Scientist: A cysteine sits on an exposed strand of the target, with a binder tryptophan resting against it. The target is a putative ribonuclease H-like domain-containing protein from Rosa, and its partner is a 67-residue minibinder.

Target: MNFDGALDPINGICGLGVVFRDHFGVLKGAMAVPQIGYLSPRSVEALALLHGLRFAAHVGFGRLEIEGDALSIITSLQVECDDLSLEGHLLEEVKRLVESFEFCSSHFVKREGNQVAHRLAKEALKVSQPFLCLESGPPWLIQCVSIDFVSEV

Starting binder: NPRRRRRARLLAIALAAVVDELRRMLGQVSGPERVPLTVWAAGHSYRVTADLDPRRRRVEIVSIRRQ

In silico complex, binder last:
Amino acid sequence: MNFDGALDPINGICGLGVVFRDHFGVLKGAMAVPQIGYLSPRSVEALALLHGLRFAAHVGFGRLEIEGDALSIITSLQVECDDLSLEGHLLEEVKRLVESFEFCSSHFVKREGNQVAHRLAKEALKVSQPFLCLESGPPWLIQCVSIDFVSEV
Amino acid sequence: NPRRRRRARLLAIALAAVVDELRRMLGQVSGPERVPLTVWAAGHSYRVTADLDPRRRRVEIVSIRRQ
């Protein structure tokens, strides 16, 4: 699972992007969720992660590898200490959800390894309702996933 | 038909997930509203219409049409 957030501070809109792939790089699910409000970059990233985990739990994914380019978020998941930041309540809910999975790990990735989630977060800025995919998606998303997999091989 | 049952199951899961997302967005809706959206499930695109009721904190799927 990859997650990212996008901001449009002029219009007070945020975008949440999440993509799920199997170990062959095939699309398993995706989300592009608009969020109204003036949120910090860290809050938008944490919120994207939370929405992704809720979807994963809902669908019944038992084993997850969380990936994102928000180092402070990934680091917070890897420690047992409470996060006293403004996002602390979001990250406590994330940690609670992580315990519901059979297996869950987290890794930092560079932005180049998070391009599909970034694209979905940007697309979320253009919609008024959640966009949701399970084991299929529009051609542009399928193409993005395919290009990203080839670039990493 | 196992493929038809699997497709129906995946659609039901996707619809439940989008309803949960719409419920979380109800705080951003000022009054009762009917909204169109698209859900992709098991190789198909579906046009979905939902009723949002922020006062009662309800989301209801009104129609589903495969494209």
């Amino acid at each position: 699972m990859n997650f990212d957030g996008a901001l449009d501070p002029i219009n007070g809109i945020c975008g949440l992007g999440v993509v799920f792939r199997d170990h062959f790089g095939v699309l398993k699910g995706a989300m592009a969720v608009p969020q109204i409000g003036y949120l910090s970059p860290r809050s938008v990233e944490a919120l994207a992660l939370l929405h992704g985990l809720r979807f994963a739990a809902h669908v019944g994914f038992g084993r997850l590898e969380i990936e994102g380019d928000a180092l402070s978020i990934i680091t917070s998941l890897q420690v047992e200490c409470d996060d006293l930041s403004l996002e602390g309540h979001l990250l406590e809910e994330v940690k609670r959800l992580v315990e519901s999975f059979e297996f869950c790990s987290s890794h930092f990735v560079k932005r180049e390894g998070n391009q599909v989630a970034h694209r979905l977060a940007k697309e979320a800025l253009k919609v008024s309702q959640p966009f949701l995919c399970l084991e299929s998606g529009p051609p542009w998303l399928i193409q993005c996933v395919s290009i990203d997999f080839v670039s990493e091989v | 038909n196992p493929r038809r049952r699997r497709r129906a199951r995946l659609l039901a899961i996707a619809l439940a997930a989008v309803v949960d997302e719409l419920r979380r967005m109800l705080g951003q809706v000022s009054g009762p509203e009917r909204v169109p959206l698209t859900v992709w499930a098991a190789g198909h695109s579906y046009r979905v219409t939902a009723d949002l009721d922020p006062r009662r904190r309800r989301v209801e799927i009104v129609s589903i049409r495969r494209q």

Colleague: All the structures and binding effects we discuss are computed, not measured. Each step mutates the parent sequence, meaning the best binder so far, and is compared with it.

Scientist: True or false: tryptophan 40 to phenylalanine, in the binder's first strand, strengthens binding.

Colleague: False; predicted binding weakens. Both rings lie against target Phe131, Cys133 and Ser136 through Pro138, and the backbone hydrogen bonds to target Leu132 and Leu134 survive. Binder Glu21 and Leu22 leave target Pro130 while the strand gains contacts, so the cause is unclear.

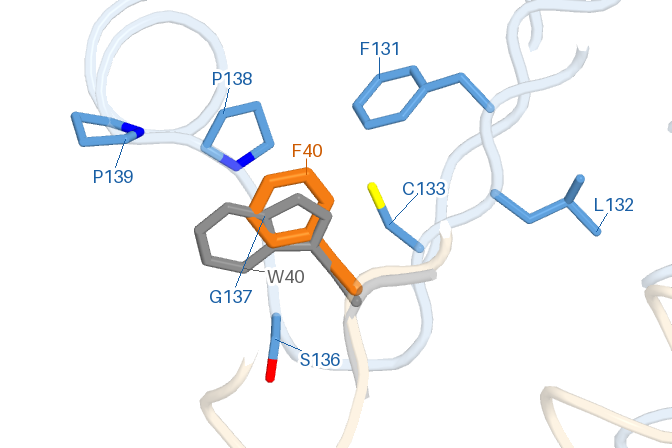
Tryptophan 40 (gray) to phenylalanine (orange), with target Phe131, Cys133 and Pro138 among the residues in blue. In every panel, a dashed line is a polar contact in that particular model; the discussion ignores those that don't recur across predictions.

Scientist: Suppose we change alanine 17 to phenylalanine in the first helix. Is that an upgrade?

Colleague: No, the prediction is more of a wash. Alanine touches target Phe55 and His58, and the ring adds Met31, Arg54 and Leu132. But binder Ala14, Val18 and Glu21 each lose a contact, so the bulk may simply displace its neighbors.

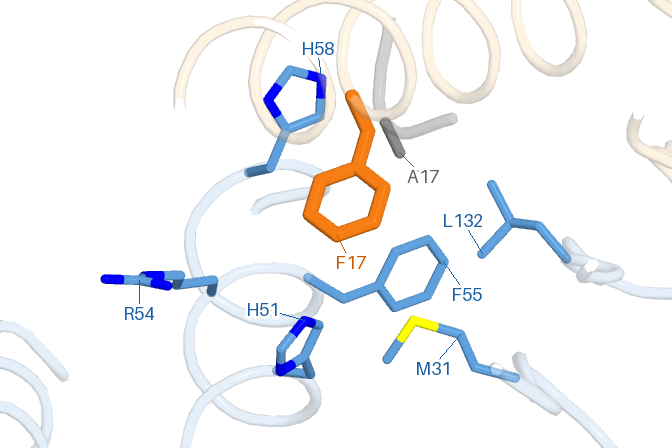
Alanine 17 to phenylalanine, near target Met31, Phe55 and His58.

Scientist: Classify alanine 41 to asparagine, in the first strand: enhancing, neutral or detrimental?

Colleague: Detrimental to predicted affinity. Either residue makes a backbone hydrogen bond to target Ser136, and the amide finds no new partner. Binder Trp40 also stops leaning on that serine, which may contribute.

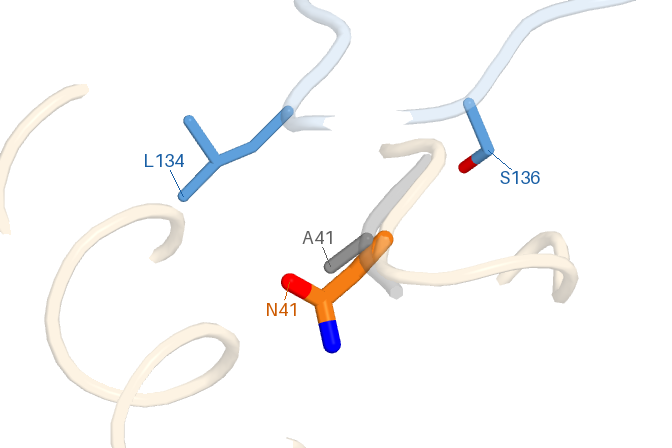
Alanine 41 to asparagine, beside target Leu134 and Ser136.

Scientist: True or false: alanine 17 to leucine strengthens binding.

Colleague: True, modelled binding improves, and Leu17 enters the parent sequence. It keeps target Phe55 and trades His58 for Val59. A branched, nonpolar side chain of this length seems to suit that hydrophobic patch. Binder Arg24 also gains a hydrogen bond to the backbone of target Pro34.

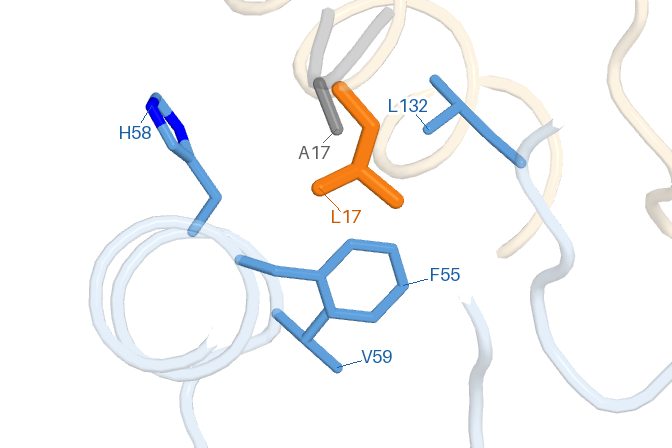
Alanine 17 to leucine, near target Phe55, His58 and Val59.

Scientist: Would aspartate 20 to leucine, a turn along the helix, be an upgrade?

Colleague: Yes, a predicted upgrade, so the parent sequence now carries Leu17 and Leu20. Aspartate hydrogen-bonds to target His58; leucine gives that up and nestles against both His58 and Arg54. Even polar residues offer ring faces and methylene groups, and covering them may be worth more than the lost bond.

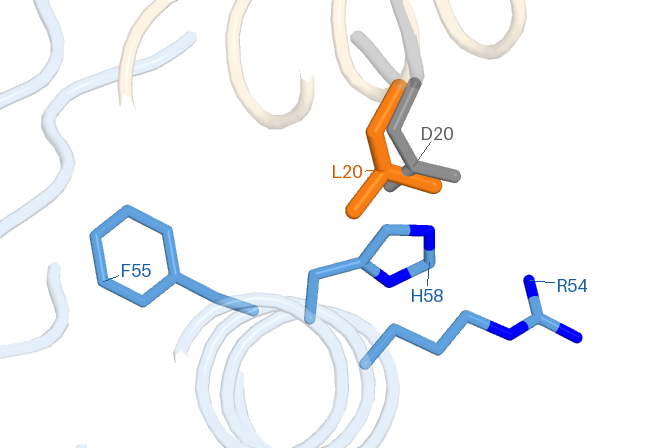
Aspartate 20 to leucine, with target Arg54, Phe55 and His58.

Scientist: Is tryptophan 40 to tyrosine enhancing, neutral or detrimental?

Colleague: Neutral for computed affinity, so Trp40 stays. Tyrosine preserves the backbone bonds and packing, and adds target Phe131. Given phenylalanine's result, an aromatic ring bearing a polar group may be preferred, though those steps have different parent sequences.

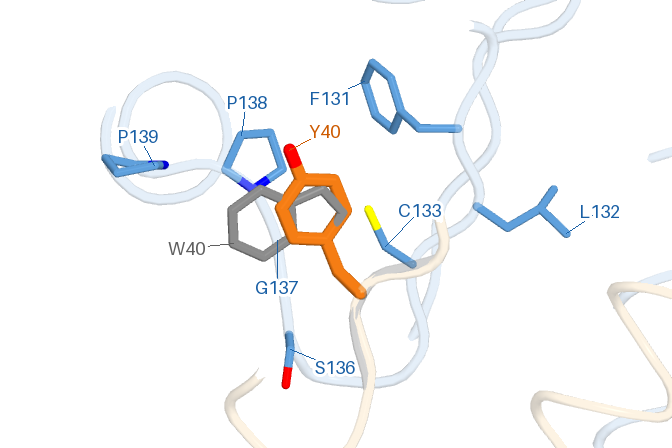
Tryptophan 40 to tyrosine, alongside target Phe131, Cys133 and Pro138.

Scientist: True or false: leucine 37 to lysine, in the first strand, tightens binding.

Colleague: False; binding is predicted to be far weaker. Leucine covers target Pro130 and Leu132, a nonpolar surface where a charge is probably costly. The lysine variant cannot be placed reliably on the target, so its contacts are unknown.

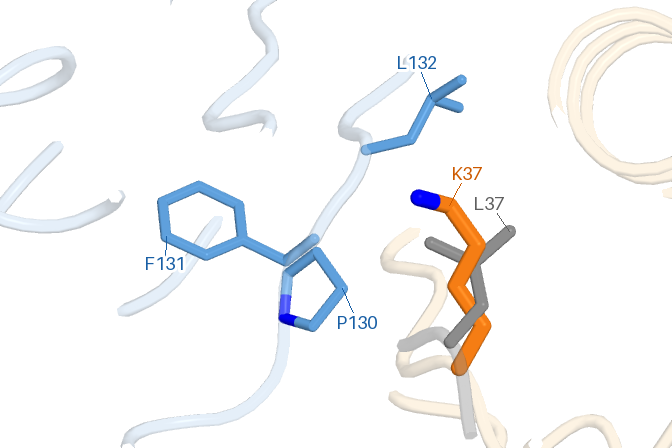
Leucine 37 to lysine, with target Pro130, Phe131 and Leu132.

Scientist: Suppose we change arginine 24 to serine in the first helix. An upgrade?

Colleague: No, a steep predicted downgrade. Arginine lies along target Val33 and His51 and hydrogen-bonds to Gln35 and the Pro34 backbone. Serine manages only a hydrogen bond to His51, and binder Gln28 loses its bond to target Gln35 too. Serine looks too short to sustain this network.

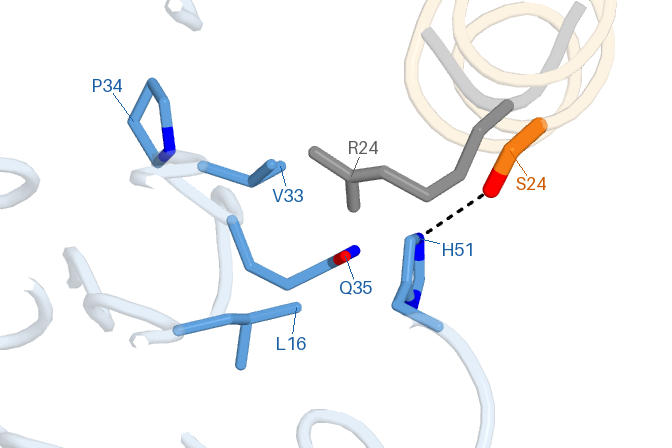
Arginine 24 to serine, near target Val33, Pro34, Gln35 and His51.

Scientist: How would you classify arginine 47 to glutamate, in the second strand?

Colleague: Neutral in the predictions, and it isn't kept. Arginine only grazes target Gln129, whereas glutamate hydrogen-bonds to it. A bond at the rim may gain little because water competes for both partners.

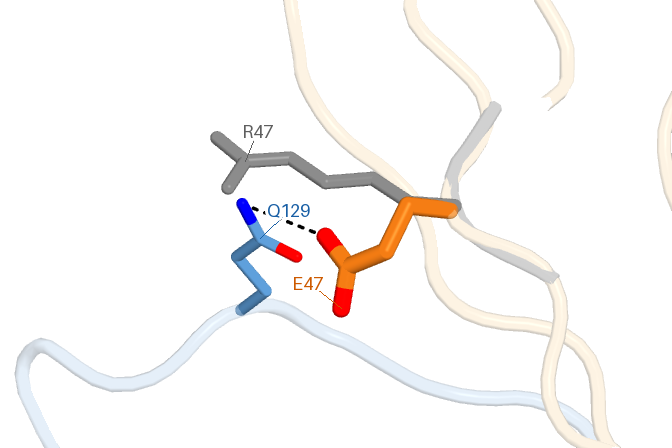
Arginine 47 to glutamate, beside target Gln129.

Scientist: True or false: arginine 24 to isoleucine strengthens binding.

Colleague: False; expected binding falls sharply. Isoleucine's side chain cannot replace the hydrogen bonds to target Pro34 and Gln35, and it finds no lasting contact. The whole binder shifts, with its Leu10 leaving target Leu134 and its Ile13 leaving target Val59. That suggests arginine helps position the helix.

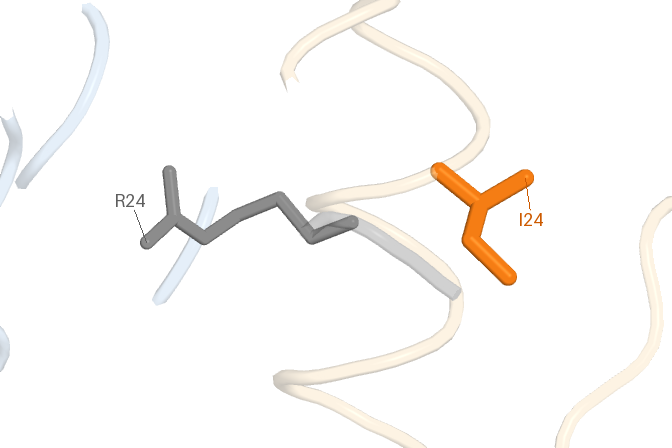
Arginine 24 to isoleucine, with the old binder laid onto the new pose and no target residue near enough to draw.

Scientist: Would leucine 17 to valine be an upgrade?

Colleague: No, a large downgrade in modelled binding. Valine, a carbon shorter, keeps target Phe55 but misses Val59. Of alanine, phenylalanine, valine and leucine, only leucine touches Val59, which may explain its advantage.

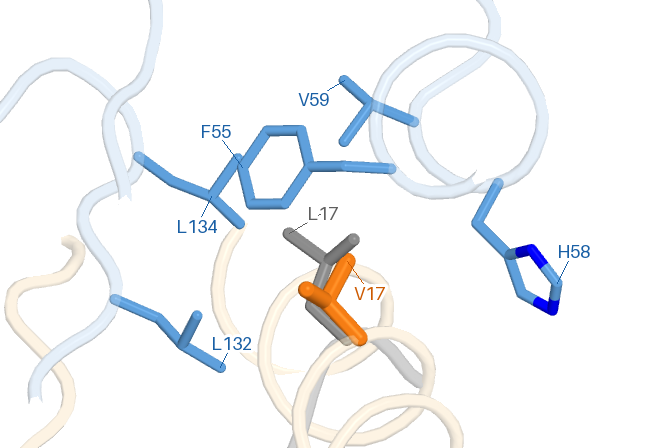
Leucine 17 to valine, with target Phe55, His58 and Val59.

Scientist: Classify leucine 37 to arginine: enhancing, neutral or detrimental?

Colleague: Strongly detrimental to predicted affinity. Arginine retains target Pro130 and adds a backbone hydrogen bond to Gln129, but loses Leu132. Binder Leu10, Leu17 and Leu20 also shed contacts. As with lysine, a charged side chain appears ill suited here.

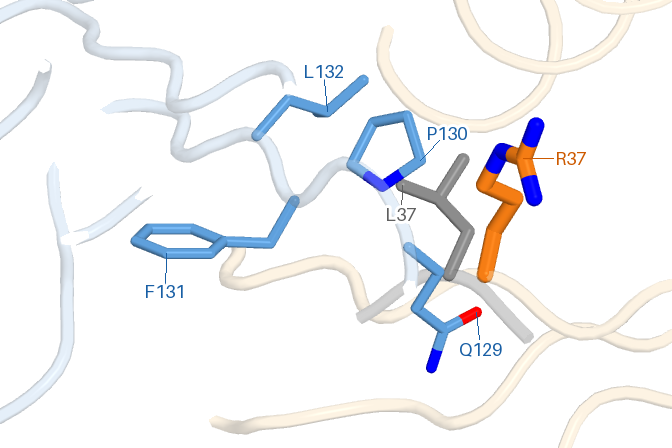
Leucine 37 to arginine, along target Gln129 through Leu132.

Scientist: True or false: leucine 37 to valine improves binding.

Colleague: False; computed binding is much weaker. Valine touches target Pro130 but falls short of Leu132, and binder Arg24 loses target Val33 and Pro34. Being nonpolar is apparently insufficient without leucine's reach and shape.

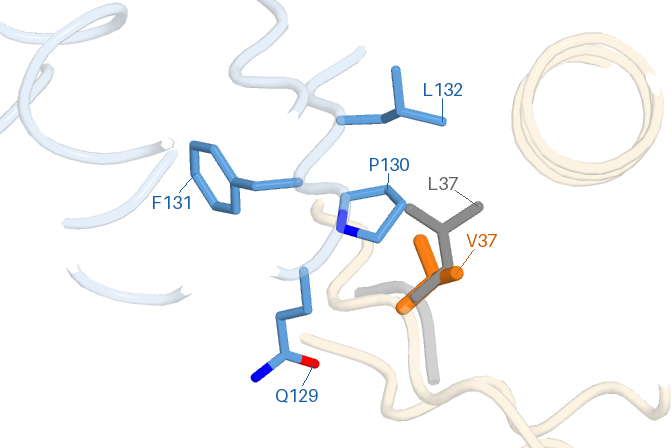
Leucine 37 to valine, beside target Gln129 through Leu132.

Scientist: Suppose we change threonine 38 to tryptophan, next along that strand. Is that an upgrade?

Colleague: No, a predicted wash, so Thr38 remains. Both residues touch target Phe131 and pair backbone to backbone with Pro130 and Leu132. The ring adds target Gln129, while binder Val39 loses target Leu132. The backbone probably does most of this position's work.

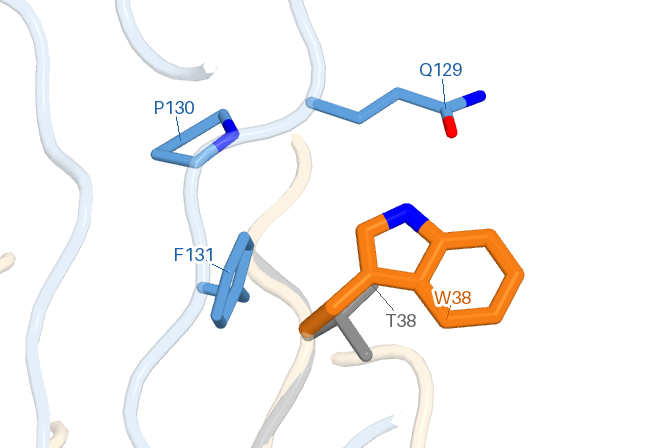
Threonine 38 to tryptophan, near target Gln129, Pro130 and Phe131.

Scientist: Is arginine 6 to asparagine, early in the first helix, enhancing, neutral or detrimental?

Colleague: Neutral for modelled affinity, and Arg6 stays. Arginine forms a salt bridge with target Glu135 but also sits near the positive charge of target Lys28. Asparagine has no stable partner, so losing attraction and repulsion together may even out.

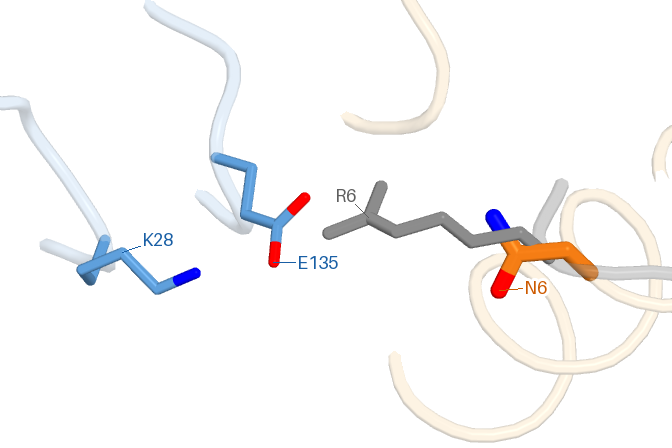
Arginine 6 to asparagine, with target Lys28 and Glu135.

Scientist: True or false: glutamate 21 to aspartate, in the same helix, strengthens binding.

Colleague: False; predicted binding drops greatly. Glutamate spans target Val33 and Leu132, while aspartate reaches only Val33. Binder Ile13 and Val39 lose contacts as well. The charge is unchanged, so length is the likely issue.

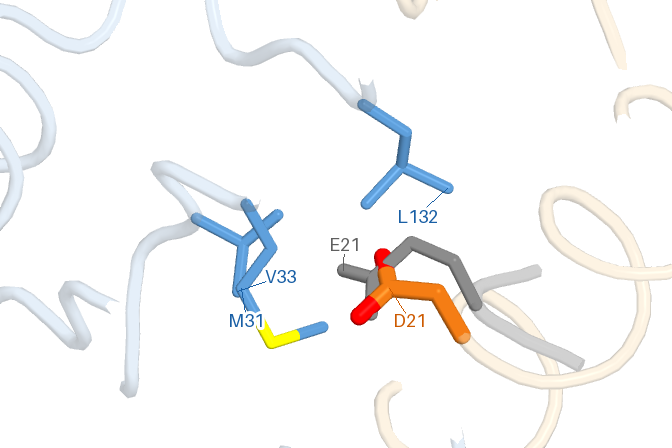
Glutamate 21 to aspartate, near target Met31, Val33 and Leu132.

Scientist: Which design comes out best?

Colleague: The one combining alanine 17 to leucine with aspartate 20 to leucine. It is predicted to bind far better than the start, and its interface is modelled with confidence.

Final binder: NPRRRRRARLLAIALALVVLELRRMLGQVSGPERVPLTVWAAGHSYRVTADLDPRRRRVEIVSIRRQ

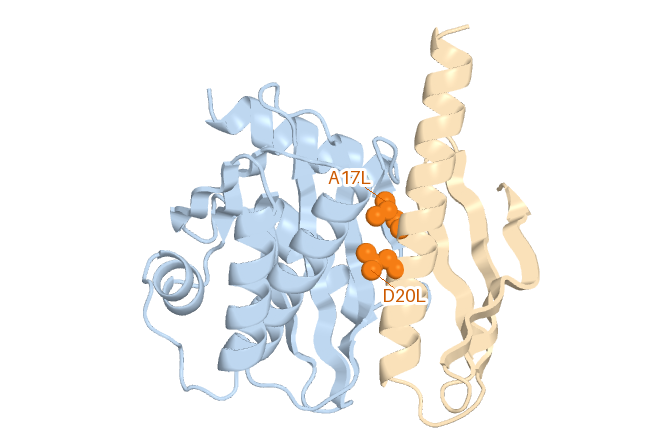
The final complex, with the target pale blue, the binder pale orange, and binder Leu17 and Leu20 as orange spheres.

Scientist: So what does this target want from a binder?

Colleague: The predictions favor a strand paired with target Pro130 through Leu134, using the backbones of binder positions 38 and 40. On that binder strand they favor leucine at 37, covering target Pro130 and Leu132, tryptophan or tyrosine over phenylalanine at 40, and alanine over asparagine at 41.

On the binder helix, they favor leucine at 17 for target Phe55 and Val59, leucine at 20 for target Arg54 and His58, glutamate's length at 21, and arginine at 24 to hydrogen-bond with target Pro34 and Gln35. Binder positions 6, 38 and 47 tolerate the mutations tried. The largest predicted losses, and so the changes to avoid, come from shortening the side chains at 17, 21 or 37, putting a positive charge at 37, or giving up the arginine at 24.